# Nanobody substitutions against a Sphingomonas DUF736 protein

The target was a DUF736 family protein from Sphingomonas.

Target sequence: MTTIGTFTQTDEDEFVGELQCFTFHRENLRIVSATDRTSDKSPTHLMMYGDSEVAQGWLNHTQDDRPYIGFRIDDPGFVAPIYPGLYARGDGHSFDLNWTRPKKRRED

Starting nanobody, numbered sequentially along the chain: DVQLVESGGGLVQPGGSLRLSCAASESIASYRFMAWYRQGPGEQRELVAVINDKGSPYYADSVKGRFTISRDNAKNMVYLLMSNLRPEDTAVYYCNRRRNDPWGQGTQVTVSS

This is the structural model for those sequences.
């Protein structure tokens, strides 16, 4: 598991922060609650860079019922989309965006 | 239906200090977040500071070390202590629970010689 971003919650509907990993660094990102959802499958959150939507997120829960936001982030420089999760750090306002490389199926 | 009224703005010289107040019409103890925003002439409204229900603050980089947010749940008040003011701090200052709630009139802060 790798932390690839850090965010601070600034109101019920907004987080501010940055992405930081080997291939990119992007400051001044906002995660906002989606307002025009048309189905249960629509994103619950959007990641914004200025006016540009750069990722979509879905509020979910772990098996032990802890909330997190699962994101889908894609970019032409990526081999495939990544699916990091935004998790509370426990101090009441800080959140980590964590990524784990998917495990490949074993071939026998 | 909470009403939030900002006050304490005024004209101040560079390097001066002001304390802004935000009076709430009902208890703020259950509000997870209270924040100050500002909007300068011809600019978009920007977050200045936020304080959560545990008293932990967050500050925009442009004001870190100069501004202090606090809340007094017993008095239903939120404060912004502004120190070492600069001309670029000139703006209308607003308090709110979240960006998408209705905005009050704000309080004008003008930093000029």
């Amino acid at each position: 598991m790798t932390t690839i971003g850090t965010f601070t919650q600034t109101d019920e509907d907004e987080f501010v922060g940055e992405l930081q990993c080997f291939t990119f660094h992007r400051e001044n990102l906002r995660i906002v609650s989606a307002t025009d959802r048309t189905s249960d499958k629509s994103p619950t959150h959007l990641m914004m860079y200025g006016d540009s939507e750069v990722a979509q997120g879905w509020l979910n829960h772990t098996q032990d019922d802890r909330p997190y936001i699962g994101f889908r982030i894609d970019d032409p420089g990526f081999v495939a989309p990544i699916y990091p999760g935004l998790y509370a750090r426990g101090d009441g306002h800080s959140f980590d965006l964590n990524w784990t490389r998917p495990k490949k199926r074993r071939e026998d | 239906d909470v009403q939030l009224v900002e006050s304490g703005g005024g004209l101040v010289q560079p390097g001066g200090s002001l304390r802004l107040s935000c009076a709430a019409s009902e208890s703020i103890a259950s509000y997870r977040f209270m924040a100050w925003y500002r909007q300068g002439p011809g600019e978009q409204r920007e977050l200045v500071a936020v304080i959560n229900d545990k008293g932990s603050p967050y500050y925009a980089d442009s004001v870190k070390g100069r501004f202090t947010i606090s809340r007094d749940n017993a008095k239903n008040m939120v404060y912004l202590l502004m120190s070492n003011l600069r001309p670029e701090d000139t703006a209308v200052y607003y308090c709110n629970r979240r960006r998408n709630d209705p905005w009050g009139q704000g309080t004008q802060v003008t930093v000029s010689s």

All structures and binding outcomes here were computed, and none was checked by experiment.

## CDR2 and the loop contacts

The first design combined Asn52Leu + Arg99Tyr. In CDR2, Asn52 had hydrogen-bonded to the backbone of target Gly92. In CDR3, Arg99 had made a backbone hydrogen bond to target Asp11 and a salt bridge to Glu14, while lying near the target's like-charged Arg30. Computed binding went down sharply, and the nanobody could not be placed reliably. Leucine cannot make a side-chain hydrogen bond and tyrosine cannot make a salt bridge, so either loss could have been responsible. The starting sequence remained the running best.

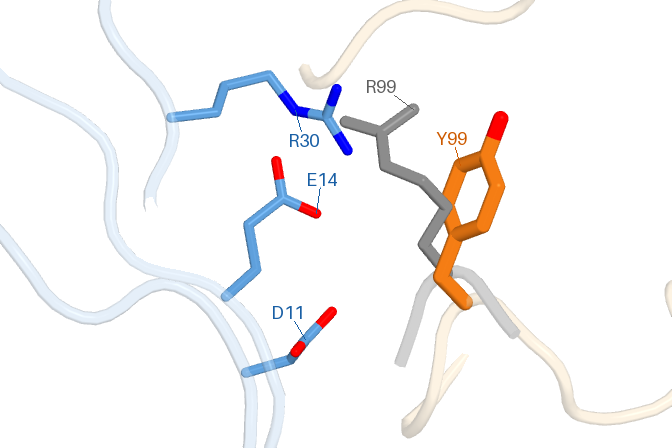
Arg99Tyr is laid onto the earlier pose near target Asp11, Glu14 and Arg30, with the old side chain gray, the new one orange and target residues blue. Each close-up shows one of several predicted models, with close polar atoms joined by dashes; the text follows the consensus of the predictions, so the two can differ.

Next came Asn52Gln + Lys54Met, which again replaced the asparagine bonded to target Gly92, along with a CDR2 lysine that had no consistent partner. Predicted binding was stronger, and this became the running best. Met54 settled against target Phe15, Pro67, Tyr68, Ile69 and Phe95, and Gln52 also rested on Phe95. The pose shifted: binder Arg97 gained a salt bridge and a backbone hydrogen bond with target Glu12, while binder Leu47, Tyr58 and Arg98 left target Thr10, Thr8 and Asp11, respectively. A flexible, nonpolar methionine plausibly suited the hydrophobic patch better than a charged lysine, although this design alone could not separate the two substitutions.

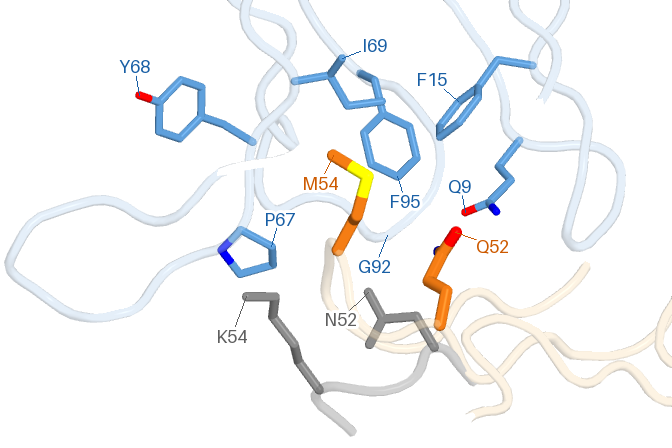
Lys54Met and Asn52Gln are shown near target Phe15, Pro67, Tyr68, Ile69, Gly92 and Phe95, with the old binder laid onto the new pose.

## Positions 33 and 54

Phe33Trp enlarged a CDR1 aromatic that had lain along target Gln9, Thr10, Asp11 and Glu12. The substitution was expected to enhance affinity and was carried forward. Trp33 covered the same stretch, probably with more surface buried under its broader ring. That explanation is tentative, since it found no new partners, and the binder lost some contacts elsewhere, including the Arg32 salt bridge to target Glu12 and the Gln52 contact with target Phe95.

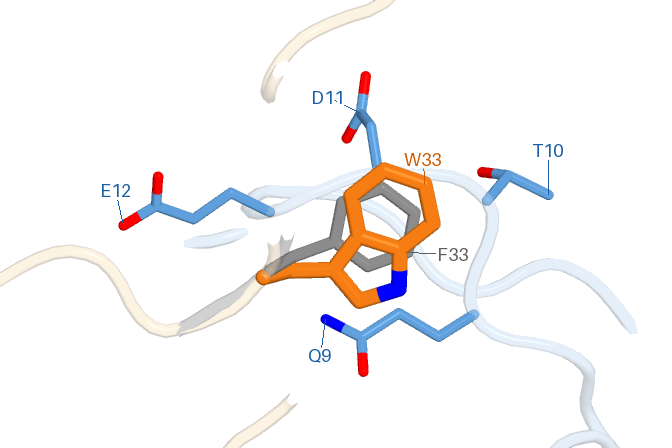
Phe33Trp is shown beside target Gln9, Thr10, Asp11 and Glu12.

Met54Gly removed the side chain then resting on target Pro67, Tyr68, Ile69 and Phe95. The result was a large predicted loss. Glycine kept no stable contact and the pose moved, with binder Leu47 and Val50 returning to target Thr10 and binder Tyr58 leaving target Gly92 and His93. This single substitution suggested that the methionine anchored the nanobody on the hydrophobic patch, and Met54 stayed.

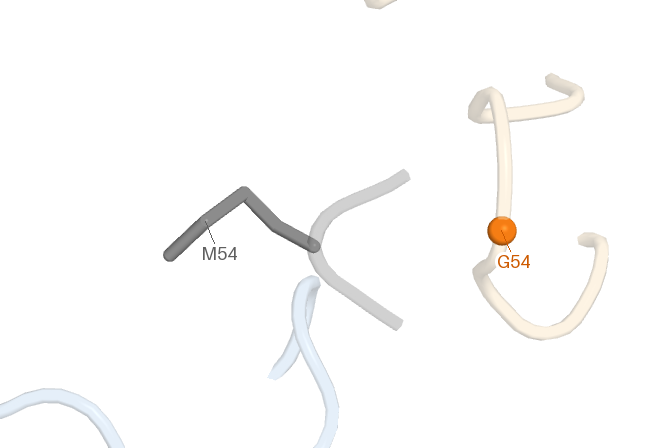
Met54Gly is shown with the old binder laid onto the new pose and no target residue close enough to draw.

## Along CDR1 and the hydrophobic patch

Ala29Ser altered a CDR1 residue with no regular contact with the target. It was predicted to be neutral and was not kept. Binder Arg32 picked up some packing against target Glu12, but the serine itself stayed out of the interface, where its hydroxyl presumably had little to offer.

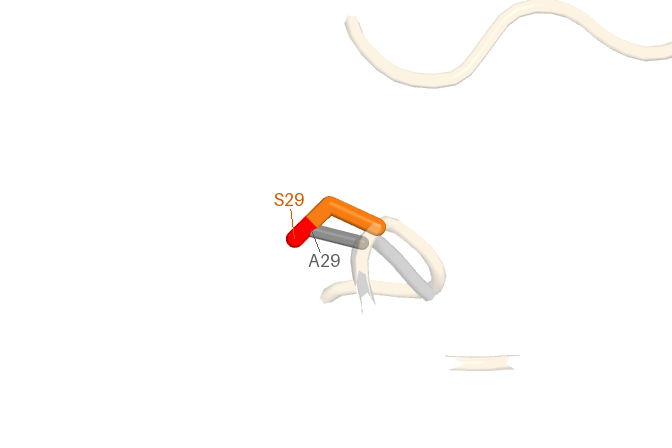
Ala29Ser is shown with no target residue near enough to draw.

In Gln52Ala + Asp53Trp, the outgoing glutamine had been hydrogen-bonding to the backbone of target Gly92, and the aspartate had only grazed target Pro67. Predicted binding was weaker, so the running best stood. Trp53 spread over target Phe15, Leu59, Pro67, Tyr68, Ile69 and Phe95, but binder Met54 lost Tyr68, Ile69 and Phe95 and picked up target Arg66. Ala52 only brushed target Gln9 and Gly92. The tryptophan seems to have displaced the methionine from a patch that was already occupied, though the missing hydrogen bond could also have caused the decline.

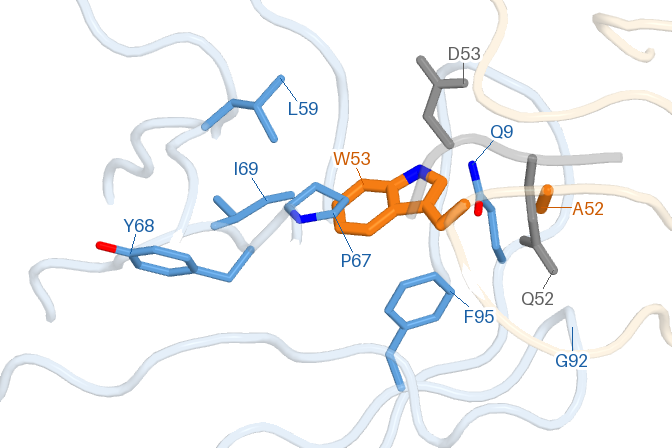
Asp53Trp and Gln52Ala are shown with target Gln9, Leu59, Pro67, Tyr68, Ile69, Gly92 and Phe95.

## Around the acidic turn

Ser30Arg + Arg98Lys changed a CDR1 serine at the fringe of target Glu12 and a CDR3 arginine that packed against and salt-bridged target Asp13. Computed binding hardly moved, and neither substitution was retained. Lys98 kept the salt bridge and packed against both Glu12 and Asp13, whereas Arg30 remained as peripheral as the serine. Either basic side chain at 98 appeared able to serve this acidic turn.

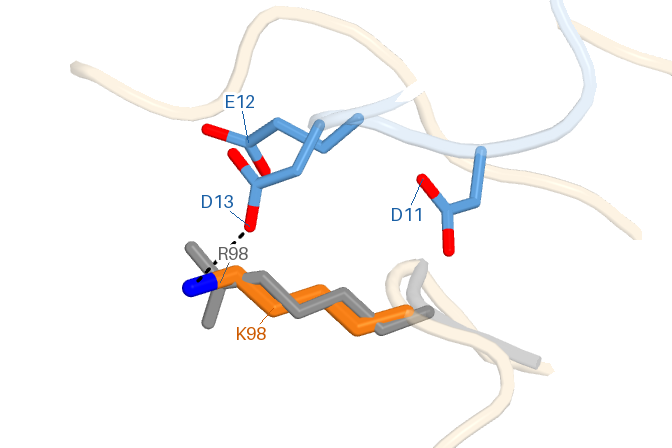
Arg98Lys is shown next to target Asp11, Glu12 and Asp13.

Tyr31Ile replaced another CDR1 residue that only skimmed target Glu12. Predicted affinity was essentially unchanged, leaving the running best in place. Isoleucine made the same marginal contact, and binder Arg98 added a salt bridge to Glu12. The aromatic ring had apparently contributed little.

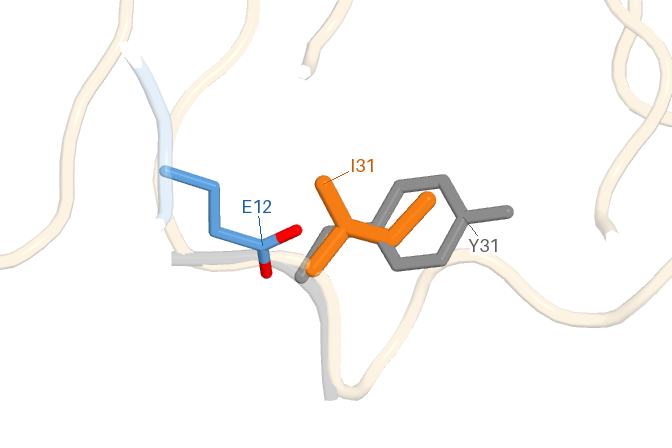
Tyr31Ile is shown beside target Glu12.

Arg32Thr + Tyr58Asn reached both sides of the interface. Arg32 had made a backbone hydrogen bond to target Glu12, and Tyr58 had rested on target Gly92 and His93. The pair was predicted to be strongly deleterious, gave no dependable pose and was dropped. It removed both a positive charge near the acidic turn and an aromatic face from the glycine-rich loop, and the cost could not be divided between them.

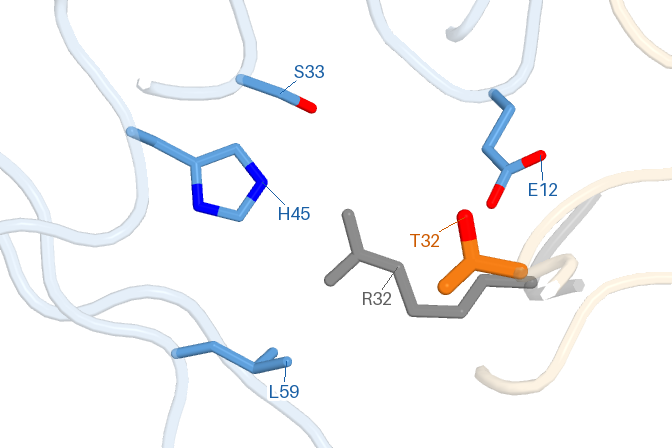
Arg32Thr is laid onto the earlier pose with target Glu12, Ser33, His45 and Leu59.

The following design was Met54Asn + Arg97Asn. The methionine had occupied the target's hydrophobic patch, while the arginine had held target Glu12 through a salt bridge and a backbone-to-backbone hydrogen bond. Computed binding fell steeply, with no credible placement, and the design was discarded. A short polar amide was probably a poor match for the patch, consistent with the glycine result. Asparagine at 97 also gave up a charge pair, but its share of the loss was unknown.

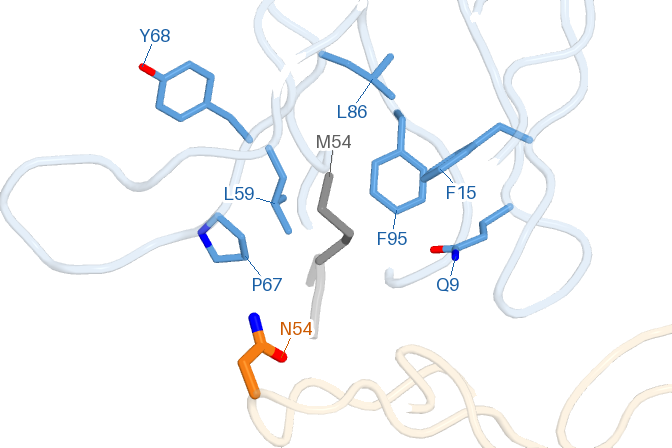
Met54Asn is laid onto the earlier pose among target Gln9, Phe15, Leu59, Pro67, Tyr68, Leu86 and Phe95.

Arg98Tyr, on its own, replaced the side chain paired with target Asp13. It was expected to reduce affinity greatly and was not adopted. No trustworthy pose emerged. Since lysine had been tolerated here, the likely problem was the loss of positive charge, perhaps compounded by fitting a rigid ring against the turn.

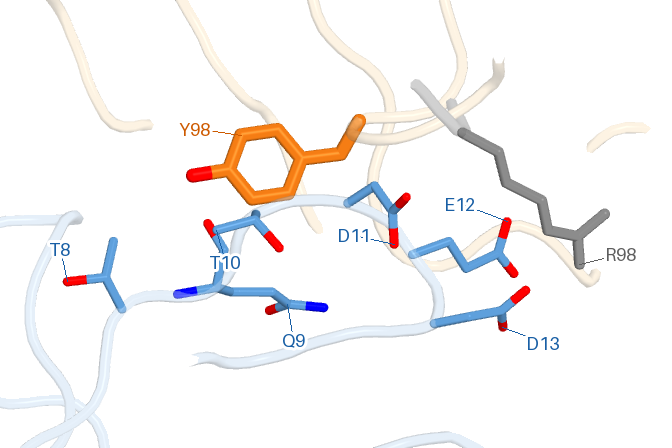
Arg98Tyr is laid onto the earlier pose beside target residues Thr8 through Asp13.

## The glycine-rich loop and neighboring strands

Ser56Leu changed a CDR2 residue in glancing contact with target Gly90 and Gly92. Predicted binding stayed about level, and the serine was kept. Leucine touched the same glycines just as lightly, while binder Arg32 lost its backbone hydrogen bond to target Glu12. The loop seemed to offer no pocket for the extra nonpolar bulk.

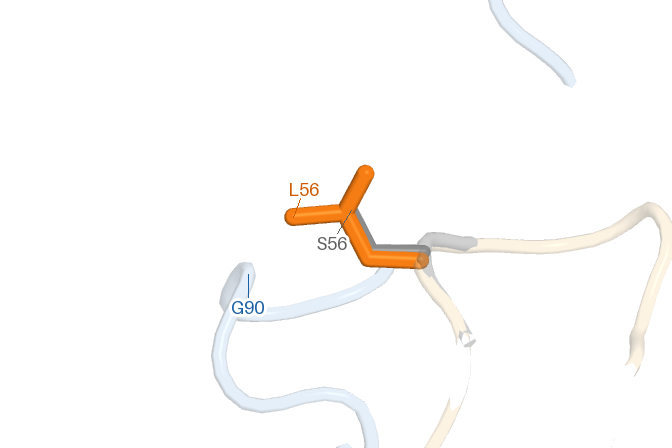
Ser56Leu is shown near target Gly90.

Trp33Lys exchanged the ring lying along target Gln9 through Glu12 for a flexible, positively charged chain. A large predicted loss followed, with no well-defined pose, so Trp33 remained. The nearby acids might have seemed to invite a lysine, but the order of tryptophan, phenylalanine and lysine suggested that this position needed a broad packing surface more than a charge.

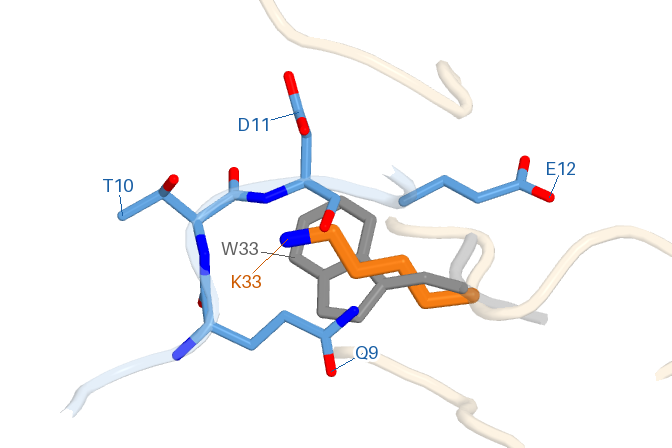
Trp33Lys is laid onto the earlier pose along target Gln9, Thr10, Asp11 and Glu12.

Tyr31Ile + Gly55Ala involved two lightly engaged residues, the tyrosine near target Glu12 and the CDR2 glycine near target Ala88. Computed binding went up, making this the running best. The new methyl group of Ala55 packed against target Phe95, while Ile31 stayed marginal. Binder Arg32 gained packing, a salt bridge and another hydrogen bond with target Glu12, and binder Arg98 lost its packing on target Asp13. Because Tyr31Ile alone had been neutral, the alanine was the likelier source of the gain, perhaps by extending the hydrophobic contact beside Met54. A joint effect could not be excluded.

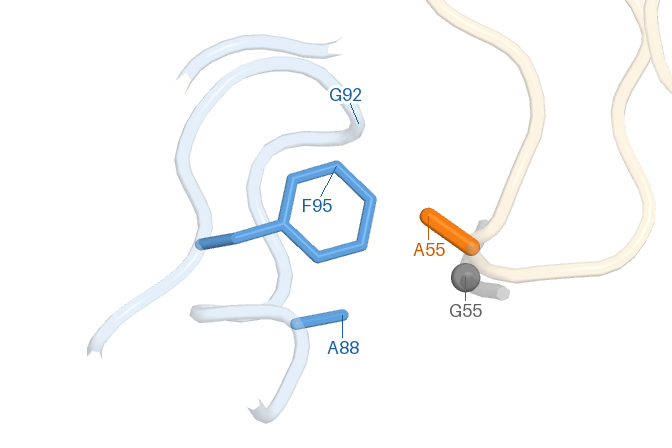
Gly55Ala is shown with target Ala88, Gly92 and Phe95.

## CDR2 and CDR3 at the target's loops

Ser56Tyr + Pro57Gly altered a serine that brushed target Gly90 and Gly92 and a proline that brushed Gly92. Predicted binding was much weaker, and both substitutions were left behind. Tyr56 made only slight contact with Gly92, and Gly57 had no lasting contact. Such small differences did not explain the drop. Exchanging proline for glycine may have loosened CDR2, but neither substitution was examined alone.

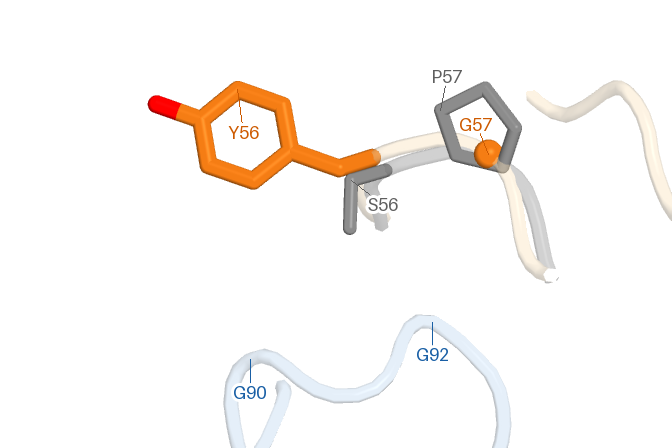
Ser56Tyr and Pro57Gly are shown near target Gly90 and Gly92.

Arg98Tyr was then made in the new running best, where the arginine packed against target Glu12 and salt-bridged both Glu12 and Asp13. It was again predicted to be highly deleterious and was rejected. The pose was once more unresolved, reinforcing the inference that this position needed a positive charge.

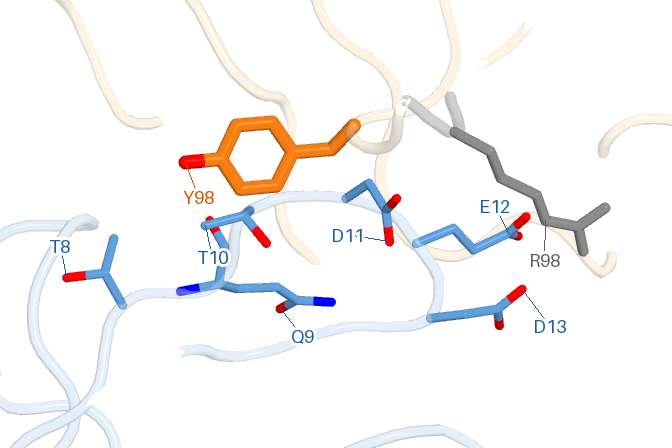
Arg98Tyr is laid onto the preceding pose alongside target Thr8, Gln9, Thr10, Asp11, Glu12 and Asp13.

## What the target favors

The best design overall carried Tyr31Ile + Phe33Trp + Asn52Gln + Lys54Met + Gly55Ala. Its modelled interface was confident, and its predicted binding was far stronger than that of the starting nanobody.

Final sequence: DVQLVESGGGLVQPGGSLRLSCAASESIASIRWMAWYRQGPGEQRELVAVIQDMASPYYADSVKGRFTISRDNAKNMVYLLMSNLRPEDTAVYYCNRRRNDPWGQGTQVTVSS

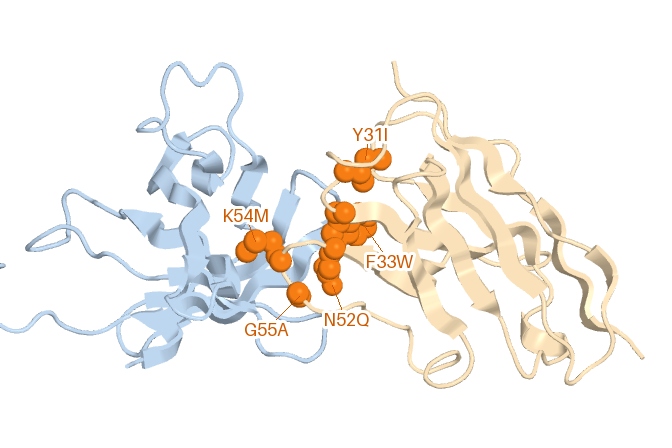
The whole final complex is shown with the target pale blue, the binder pale orange and the side chains that differ from the start as orange spheres.

The predictions favored a broad aromatic at binder position 33, with tryptophan the best of those tried, lying along target Gln9 through Glu12. They also favored methionine at 54 on the patch formed by target Leu59, Pro67, Tyr68, Ile69 and Phe95, probably helped by a small nonpolar alanine at 55.

At the target's acidic Asp11 to Glu14 stretch, the preferred model placed binder Arg32, Arg97, Arg98 and Arg99. The case for positive charge was clearest at 98, where lysine also served, since the other arginines were replaced only in paired substitutions. Binder Gln52 and Tyr58 supplied a hydrogen bond and aromatic packing at the target's Gly92 and His93 loop, likewise without being tested singly.

The substitutions tried at binder positions 29, 30 and 31, and leucine at 56, made little predicted difference. The predictions argued against emptying position 54, putting lysine at 33 or putting tyrosine at 98. Less certainly, they disfavored a polar residue at 54, a bulky competitor at 53, and replacing Ser56 and Pro57 together with tyrosine and glycine.